An arginine projects from one helix of the target, offering a positive charge at its tip and a long stalk that nonpolar groups can lean against. Around it lie tyrosines, aliphatic side chains and loops that together form the site. The protein is a thioredoxin-like one from Winogradskyella, and the starting design is a 93-residue minibinder.

Target sequence: MKYHILSVLFCFIAISSFSQNVKWENNYAKAIESTRNTDKTLLLYFVDGEDSGTERKIKQEIFKADELKSLTKDFVVYKIDVNTKSRDSKYNERLISSYNYNRVFPSIKIAVVPSVYAPQLFTNFDDEGIKAFLDTLKKL

Starting binder sequence: RRRRRRRRFLKEFGRHGDKKLFKKLKKQYEKLRKSKGSKDKKHARKLAKLLVEFAKLNGSTNPMDIEFIFYLLFGPPEEFDDFIYDAIEEFQQ

Folding the sequences together gives this model.
Amino acid sequence: MKYHILSVLFCFIAISSFSQNVKWENNYAKAIESTRNTDKTLLLYFVDGEDSGTERKIKQEIFKADELKSLTKDFVVYKIDVNTKSRDSKYNERLISSYNYNRVFPSIKIAVVPSVYAPQLFTNFDDEGIKAFLDTLKKL
Amino acid sequence: RRRRRRRRFLKEFGRHGDKKLFKKLKKQYEKLRKSKGSKDKKHARKLAKLLVEFAKLNGSTNPMDIEFIFYLLFGPPEEFDDFIYDAIEEFQQ
């Protein structure tokens, strides 16, 4: 009985201690390695810095949302800011040409392989769009 | 390192693909690395064709799978890999 209680407490403490189920990576190779070596899902976050209101809403209502933190799934977010110089610019250009060729900012791509199962690029971040995005993450 | 995801991918490749094709991919990639890296156009183009074949046999319908499949097989990039563009274009043909 003591070990069951301790085991439950450890799982609860571990979940609370590691409730950072969103890991931001600023390096493409690190984002790939994190995705490759774990069950984490790669999120490509495309921004241009011109719509700070929507970017704040995404930060607060998606990436910091209690609903997302309560998922047992983990995510790697690779941010692609088209107006900031990056050592990964050639990879970023390839990702844009493949996933965000219409250059909609801000937008989020859930990178799933094989792509037949991948959701379309998310470009709507009103309350309904955010709910749809979070519901999609739950079903992954 | 999360070996379960890579092991599942390789396991499913064995069910849906040719183990010989995976060995050809690995061998061709080593040839590319030993020569001039991604700048050896002959080896790079051969690798691109094998990678497209591998991706299609594994159910890929979007050329961007090429890049992620390659990195799942061989690890994250150390430098930009120009042959990925060739494979993406080949996939679209």
């Amino acid at each position: 009985m003591k070990y069951h209680i301790l085991s439950v407490l450890f799982c609860f403490i571990a979940i609370s201690s590691f409730s950072q189920n969103v890991k931001w990576e600023n390096n493409y190779a690190k984002a790939i390695e994190s995705t490759r070596n774990t069950d984490k899902t790669l999120l490509l976050y495309f921004v241009d810095g011109e719509d700070s209101g929507t970017e704040r809403k995404i930060k607060q209502e998606i990436f910091k949302a209690d609903e997302l933190k309560s998922l047992t799934k983990d995510f790697v977010v690779y941010k692609i800011d088209v107006n900031t110089k990056s050592r990964d610019s050639k990879y970023n250009e390839r990702l844009i040409s493949s996933y965000n060729y219409n250059r909609v900012f801000p937008s989020i791509k859930i990178a799933v392989v094989p792509s037949v199962y991948a959701p379309q690029l998310f470009t709507n971040f009103d309350d309904e769009g955010i709910k749809a995005f979070l519901d999609t993450l739950k079903k992954l | 390192r999360r070996r379960r995801r890579r092991r599942r991918f390789l396991k499913e490749f064995g069910r849906h693909g040719d183990k010989k094709l995976f060995k050809k991919l690995k061998k061709q990639y080593e040839k590319l690395r030993k020569s001039k890296g991604s700048k050896d156009k002959k080896h790079a183009r051969k690798l691109a064709k094998l990678l497209v074949e591998f991706a299609k046999l594994n159910g890929s319908t979007n050329p961007m799978d090429i890049e992620f499949i390659f990195y799942l097989l061989f690890g994250p990039p150390e430098e930009f890999d120009d042959f990925i563009y060739d494979a993406i274009e080949e996939f679209q043909q």

Every structure and effect described here is calculated from models of the interface, with no experiment behind it.

That arginine is the target's R94. The binder approaches mainly with helix 4, laying M64 against the target's R94, L95, S98 and Y99, and F68 against a hydrophobic patch beside them. Substitutions are always in the binder. Each mutant is built on and compared with the baseline, the best design so far.

## Mutant 1: R6→M, F68→I

R6, in helix 1, sits near the like charge of the target's R36, while F68 touches the target's I32, L42, Y99, A111 and V113. Computed binding stays about level, and the baseline stands. M6 has no steady partner, and I68 keeps only the target's Y99 as the binder repositions. Relief of repulsion may offset the lost packing, but the effects cannot be separated.

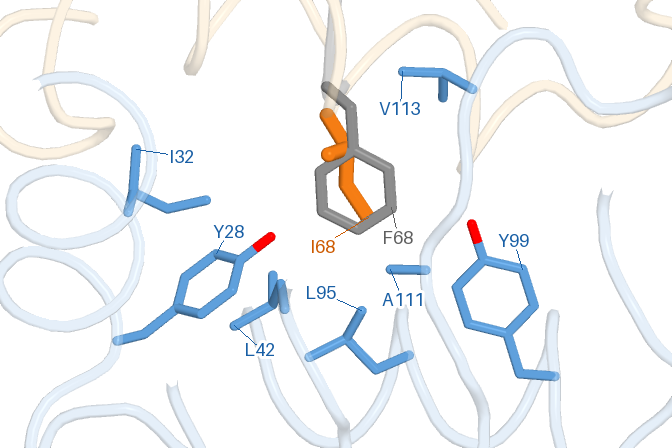
F68→I among the target's I32, L42, Y99 and V113, with the old side chain gray, the new one orange and target residues blue. These views use one predicted model apiece and draw its polar contacts as dashes; the text counts only contacts that most of the models share.

## Mutant 2: R2→L

R2, in the N-terminal loop, only grazes the target's N37. The predicted effect is negative. L2 finds no lasting contact, and although the binder's T61 gains a backbone hydrogen bond with the target's S115, the contacts do not explain the decline.

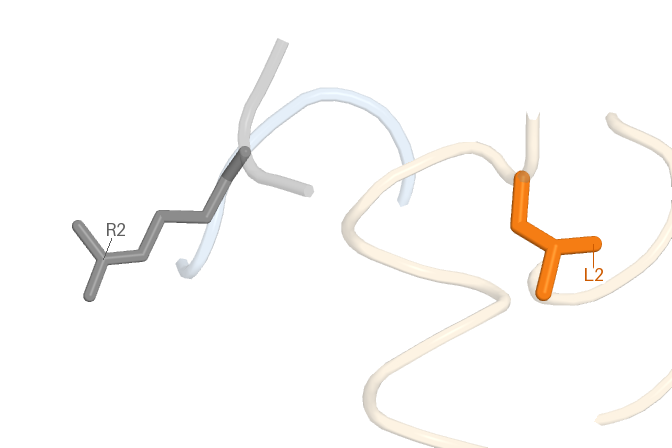
R2→L, with the old binder laid onto the new pose and no target residue close enough to draw.

## Mutant 3: N62→S, F68→Y, L72→Y, P76→K

Loop residue N62 brushes the target's Y99 and S115, and F68 occupies the hydrophobic patch. L72 rests against the target's R36, also making a backbone hydrogen bond, and P76 covers the target's A29, I32 and E33. This mutant comes out far behind in the prediction, with no reliable placement on the target. Burying a hydroxyl at 68 or losing the rigid proline could be costly, though neither is tested alone.

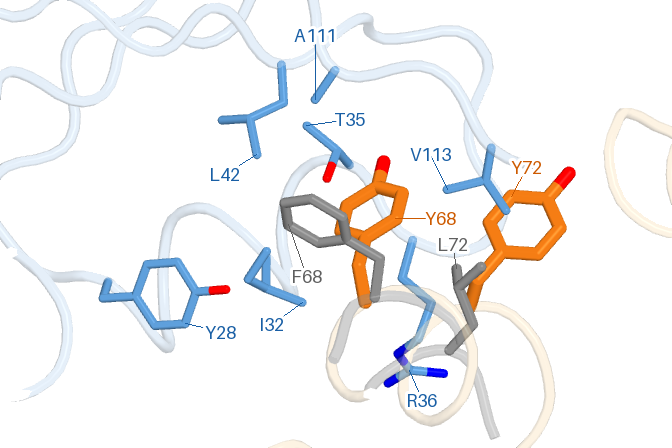
F68→Y and L72→Y with the target's I32, T35, R36, L42 and V113.

## Mutant 4: D65→E

D65, in helix 4, hydrogen-bonds to the side chain and backbone of the target's S115. The substitution is expected to reduce affinity. E65 keeps those bonds, but the binder moves, and its M64 and F68 both lose the target's Y99. The extra methylene probably preserves the polar contacts at the expense of neighbouring packing.

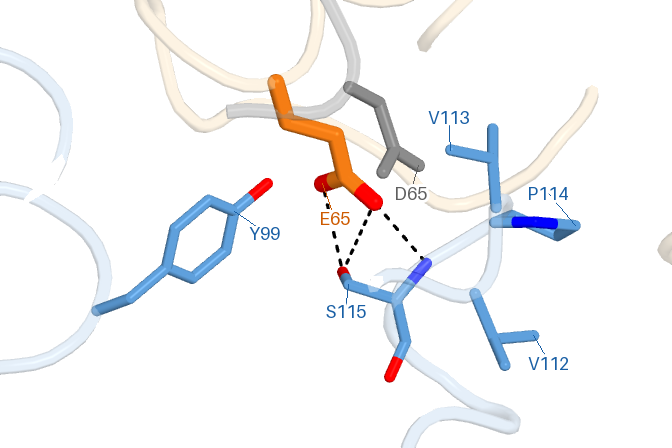
D65→E beside the target's Y99, V113, P114 and S115.

## Mutant 5: G59→R

G59 lies in a loop, in faint contact with the target's P114 and V116. Computed binding goes down, even though R59 now leans on the target's V116. Glycine allows backbone angles that other residues resist, so the loop may lose more than the contact repays.

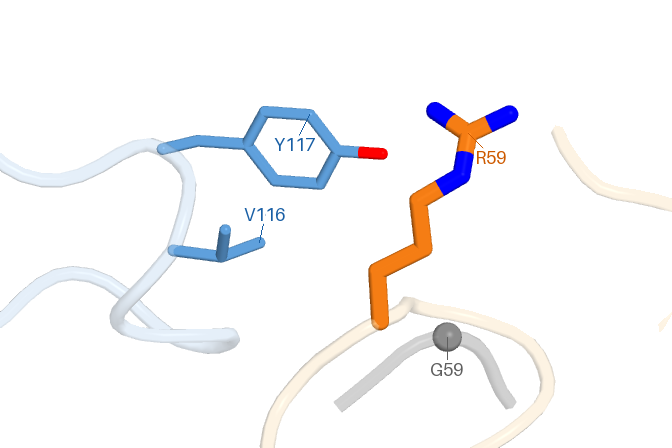
G59→R near the target's V116 and Y117.

## Mutant 6: N58→Q, E67→D

N58, in helix 3, skims the target's P114, and E67, in helix 4, forms a salt bridge with the target's R94. The mutant is expected to be a much weaker binder, and no dependable complex emerges. Aspartate has less reach than glutamate and suits a helix less well, but Q58 could share the blame.

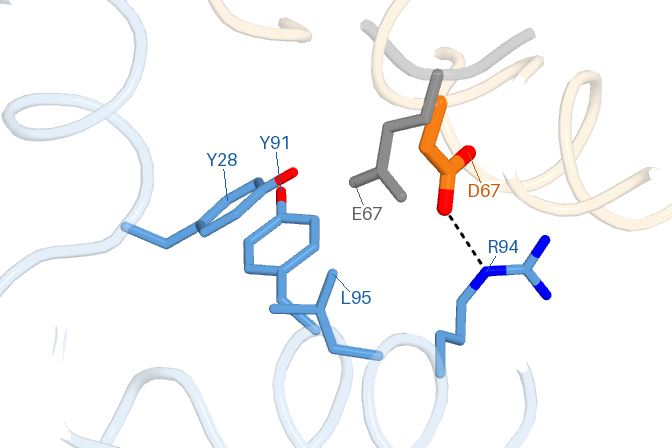
E67→D with the target's Y28, Y91, R94 and L95.

## Mutant 7: E67→F, Y71→H

E67 supplies the salt bridge to the target's R94. Y71, a helical turn away, lies against the target's Y28 and I32 and hydrogen-bonds with its R36 and R94. The pair comes out ahead in the prediction and becomes the baseline.

F67 now meets the target's Y91, while H71 keeps the packing against the target's Y28 and I32 and adds a hydrogen bond to Y28. The binder resettles, bringing its F68 onto the target's L95 but breaking the bonds from its D65 to the target's S115. Rings seem to suit this tyrosine-lined surface well enough to replace a salt bridge, although the credit belongs to both substitutions jointly.

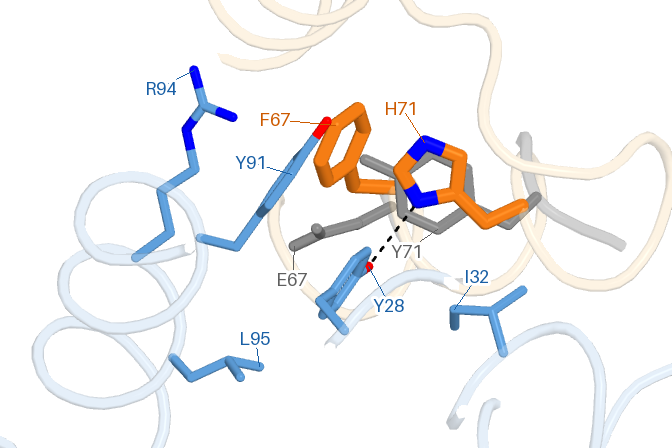
Y71→H and E67→F among the target's Y28, I32, Y91 and R94.

## Mutant 8: G75→S, Y85→K

Loop residue G75 lightly contacts the target's E33 and R36, and Y85, in helix 5, lies along the target's R94. The predicted effect is negative. S75 makes only glancing contact, and K85 still touches the target's R94 but brings a like charge close to it. Repulsion is a plausible cause, as is the altered loop, where the binder's P76 loses the target's A29.

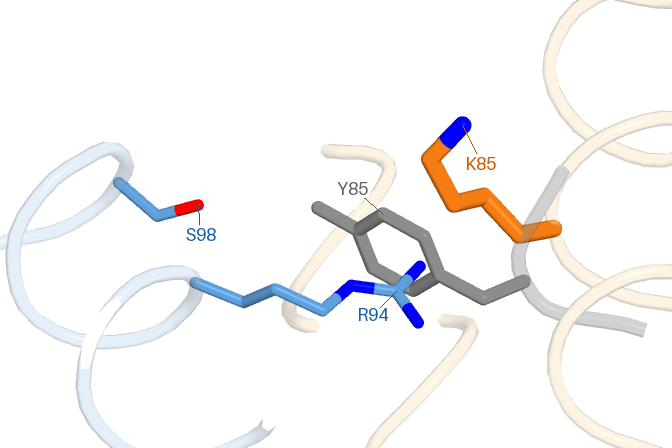
Y85→K beside the target's R94 and S98.

## Mutant 9: R5→S, H71→E, F74→D, Y85→E

R5 has no steady partner, and F74, in helix 4, only grazes the target's R36. H71 engages the target's Y28 and I32, and Y85 its R94. Computed binding falls steeply, and the model cannot place the binder with confidence. Trading rings for carboxylates removes packing surface and, at 71, may push a charge into a largely nonpolar spot.

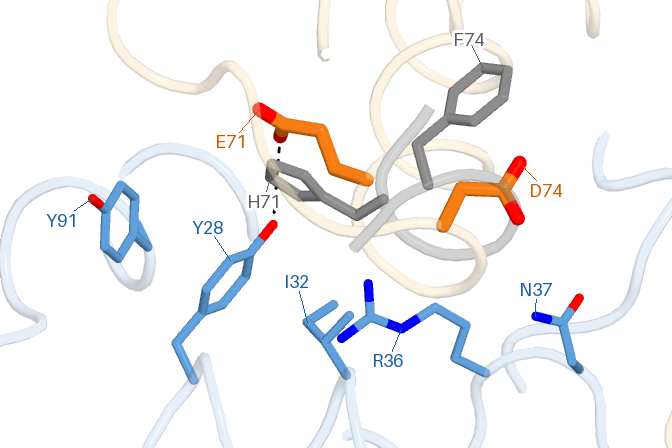
H71→E and F74→D with the target's Y28, I32, R36 and Y91.

## Mutant 10: F13→E, N62→L, H71→V, F74→Q

F13, in helix 1, touches the target's P114, and H71 bonds to its Y28. N62 lies at the margin of the target's S98 and Y99, as F74 does at its R36. These substitutions are expected to reduce affinity greatly, leaving no trustworthy bound structure. Valine cannot make histidine's hydrogen bond, and losing the phenylalanines might also unsettle the binder's own fold.

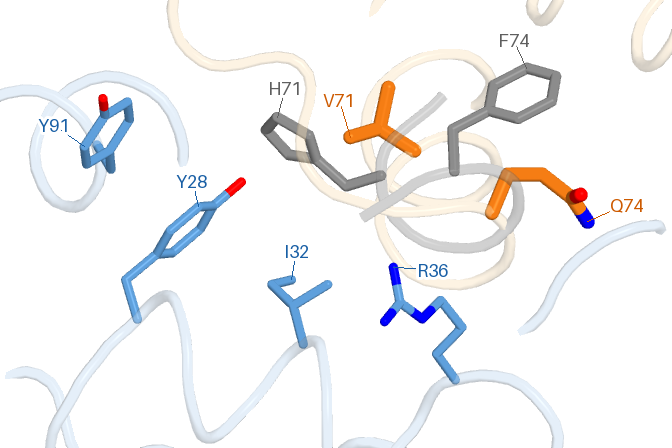
H71→V and F74→Q with the target's Y28, I32, R36 and Y91.

## Mutant 11: R3→I, S60→I, L72→R, Y85→W

R3 forms a salt bridge with the target's D39, while loop residue S60 has no regular contact. L72 lies against the target's T35 and R36, and Y85 against its R94. The predicted effect is positive, and all four substitutions enter the baseline.

I3 has no steady contact here, but I60 reaches the target's P114. R72 stays against the target's R36 and hydrogen-bonds to the backbone of its T35, and W85 keeps hold of the target's R94. With the binder repositioned, its D65 regains the bonds to the target's S115. A nonpolar partner for proline and a broader ring for arginine are both plausible gains, though neither is isolated.

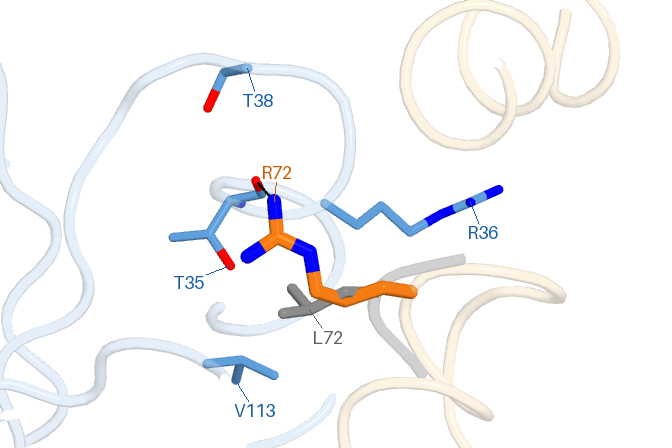
L72→R near the target's T35, R36, T38 and V113.

## Mutant 12: N62→E

N62 is in marginal contact with the target's S115. The mutant is expected to be a weaker binder. E62 has no steady partner, and so small a change in contacts explains little. Asparagine may help shape the loop leading into helix 4.

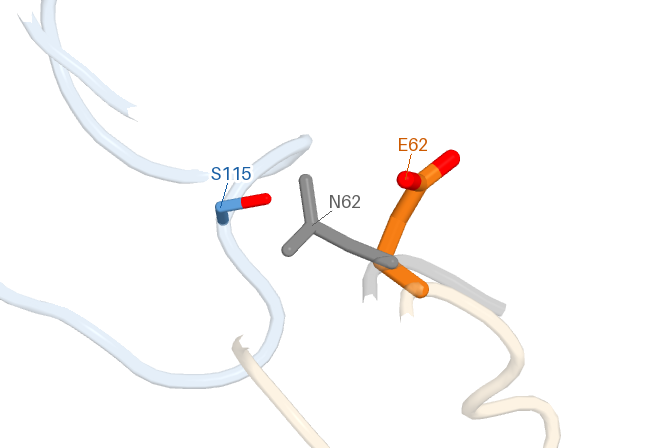
N62→E near the target's S115.

## Mutant 13: F67→H

F67 rests against the target's Y91. With histidine there, computed binding goes down. The binder shifts, and H67 only brushes the target's Y91 and R94. Because this substitution comes alone, it suggests that the larger, more hydrophobic phenyl ring matters here.

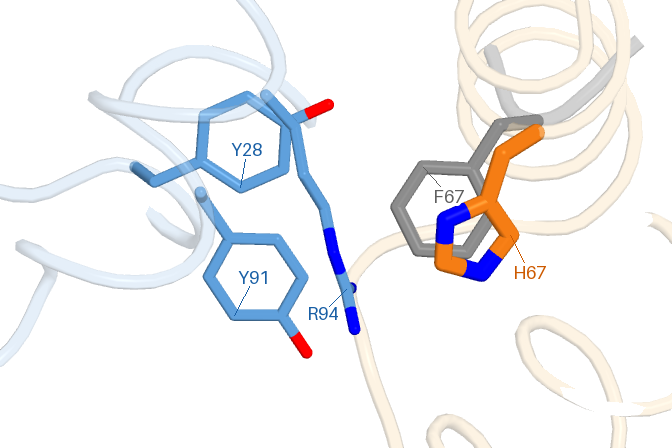
F67→H among the target's Y28, Y91 and R94.

## Mutant 14: N62→Y, F74→S

N62 skims the target's S115, and F74 its R36. The mutant comes out far behind in the prediction, without a credible docked arrangement. Such light contacts hardly account for that. Every mutant altering either position has fared worse, which hints that these residues support the binder's own shape.

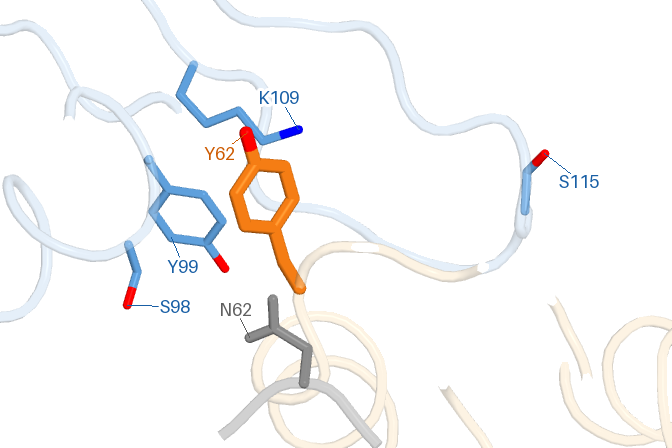
N62→Y with the target's S98, Y99, K109 and S115.

## Mutant 15: R4→T

R4, in the N-terminal loop, has no steady contact with the target. The substitution is expected to enhance affinity and is carried into the baseline. T4 has no steady contact either. Elsewhere, the binder's K11 gains a salt bridge to the target's D39 and its D65 a hydrogen bond to the target's Y99, while its R72 loses the bond to the target's T35. The benefit appears indirect, perhaps through a rearrangement of the arginine-rich terminus.

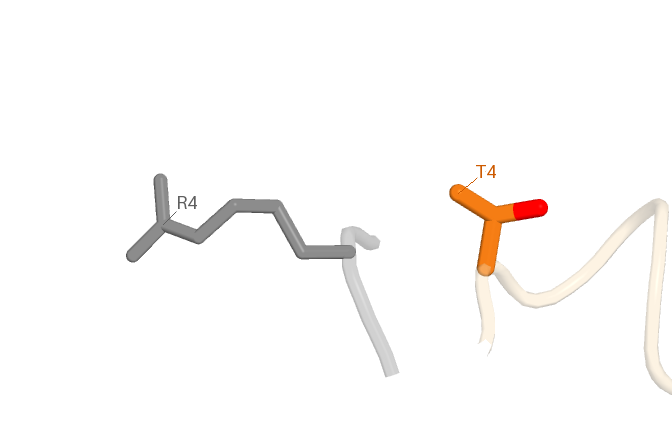
R4→T, with the old binder laid onto the new pose and no target residue close enough to draw.

## Mutant 16: R2→I, E78→P

R2 grazes the target's N37, and loop residue E78 grazes its Y91. The predicted effect is negative. P78 stays peripheral, while I2 and the binder's I3 reach the target's L140. The binder's K11 loses its salt bridge, its F68 loses the target's L42, and its H71 the target's I32. A more hydrophobic terminus may be drawn away at the expense of central contacts, though the proline could also contribute.

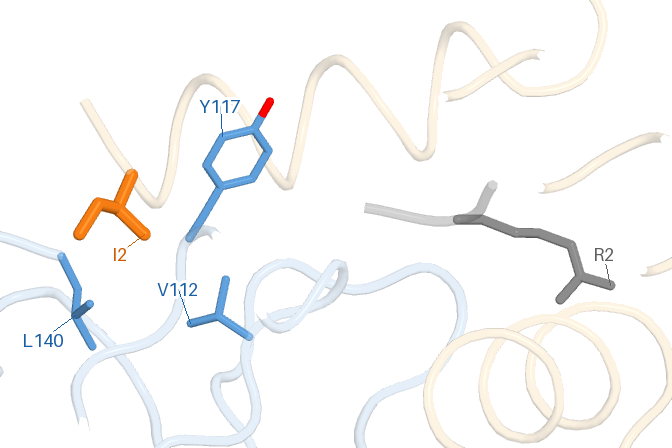
R2→I near the target's V112, Y117 and L140, with the old binder laid onto the new pose.

## Mutant 17: R1→D, R8→L, D65→L, E78→L

R1 brushes the target's loop around N37, and R8, in helix 1, hydrogen-bonds to the backbone of its T35 and T38. D65 bonds to the target's Y99 and S115, while E78 skims its Y91. Computed binding drops sharply.

D1 and L8 have no steady partners, L65 merely rests against the target's S115, and L78 meets the target's I32 and E33. In the altered pose, the binder's K11, I60 and F67 also lose contacts. Leucine side chains cannot hydrogen-bond, so positions 8 and 65 are the likeliest sources of the loss.

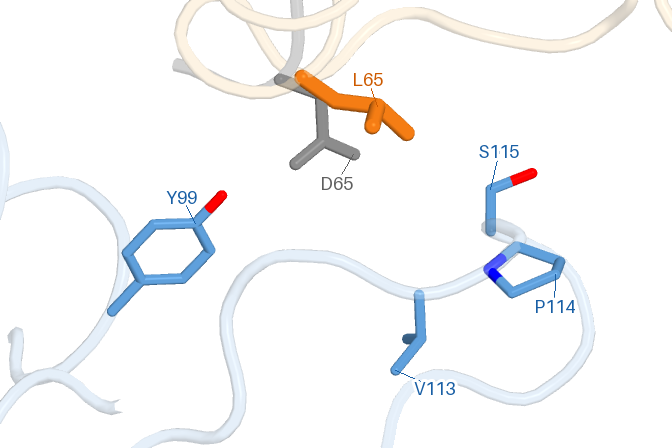
D65→L beside the target's Y99, V113, P114 and S115.

## Mutant 18: M64→R, D65→M, I69→V, H71→V

All four positions lie in helix 4. M64 touches the target's R94, L95, S98 and Y99, D65 bonds to its Y99 and S115, I69 meets its V113, and H71 engages its Y28, I32 and Y91. The mutant is expected to be a far weaker binder, and its position on the target is uncertain. Likely costs include lost hydrogen bonds, reduced packing and a positive charge beside the target's R94.

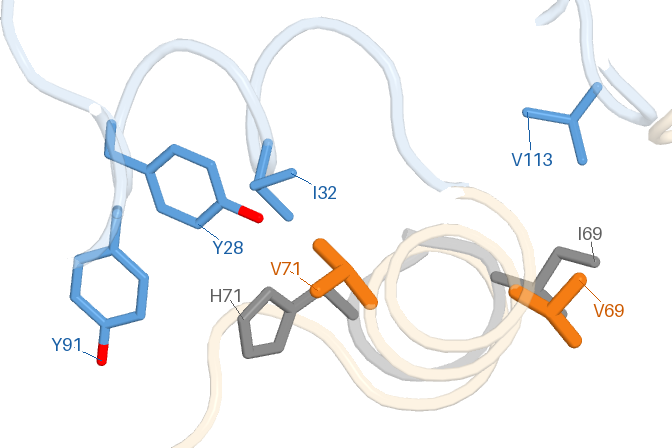
H71→V and I69→V with the target's Y28, I32, Y91 and V113, the mutant laid onto the earlier design's pose.

## Mutant 19: I3→S, E12→F, F68→L, P77→N

In this baseline I3 lies along the target's N37, T38 and D39, and E12, in helix 1, grazes its V113. F68 contacts the target's Y28, I32, L42, L95 and V113, and loop residue P77 its Y28, A29 and Y91. The predicted effect is about neutral, so the baseline is kept.

S3 and N77 give up most of their predecessors' contacts. As the binder moves, however, F12 finds the target's V112, and L68 settles against the target's Y28, L95, Y99 and V112. New hydrophobic contacts may balance those lost.

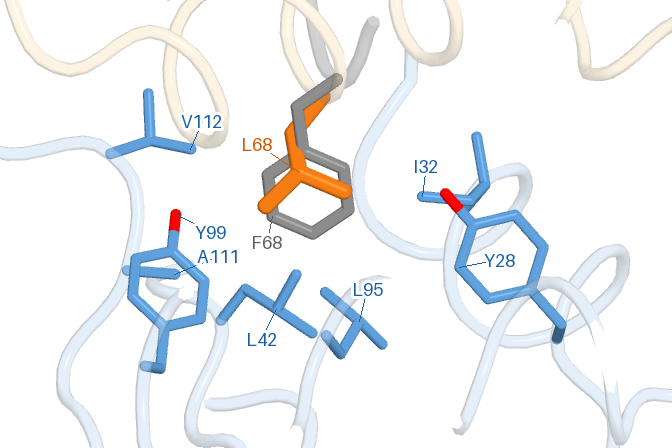
F68→L among the target's Y28, I32, L42, L95, Y99 and V112.

## What the target asks of a binder

The best design is mutant 15, which carries R3→I, R4→T, S60→I, E67→F, Y71→H, L72→R and Y85→W. It comes out far ahead of the start in the prediction, with a confidently modelled interface.

Final binder sequence: RRITRRRRFLKEFGRHGDKKLFKKLKKQYEKLRKSKGSKDKKHARKLAKLLVEFAKLNGITNPMDIFFIFHRLFGPPEEFDDFIWDAIEEFQQ

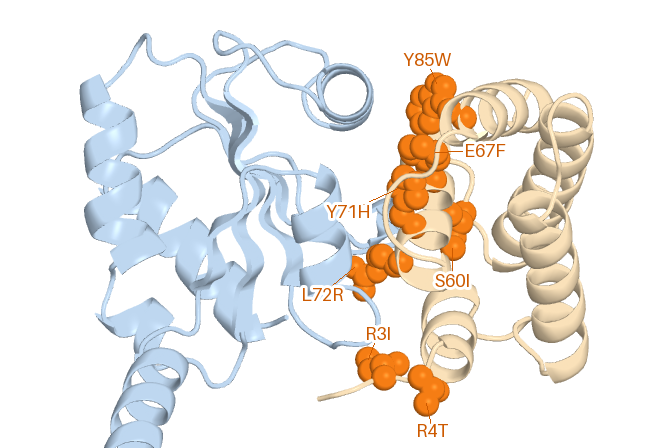
The final complex, with the target pale blue, the binder pale orange and side chains that differ from the start as orange spheres.

The predictions favor a mostly hydrophobic face on helix 4. The binder's M64, F68 and I69 cover the target's I32, L42, L95, Y99 and V113, and aliphatic replacements at 68 appear tolerable alongside other changes. Phenylalanine is preferred to histidine at 67, against the target's Y91. At 71, the best design has a ring that both packs against and hydrogen-bonds to the target's Y28. At 65, the short aspartate is favored for bonding to the target's Y99 and S115.

Around this core, the best model places the binder's I60 on the target's P114, and its P76 and P77 on the target's A29. The binder's W85 lies against the target's R94, and its D82 pairs with the target's K90 and R94. The binder's R8 and K11 hold the target's loop from T35 to D39, helped indirectly, it seems, by threonine at 4.

Single substitutions argue against leucine at 2, arginine at 59, glutamate at 62 or 65, and histidine at 67. Less directly, the predictions discourage positive charges beside the target's R94, nonpolar residues at 65, and removal of the rings at 71 and 74.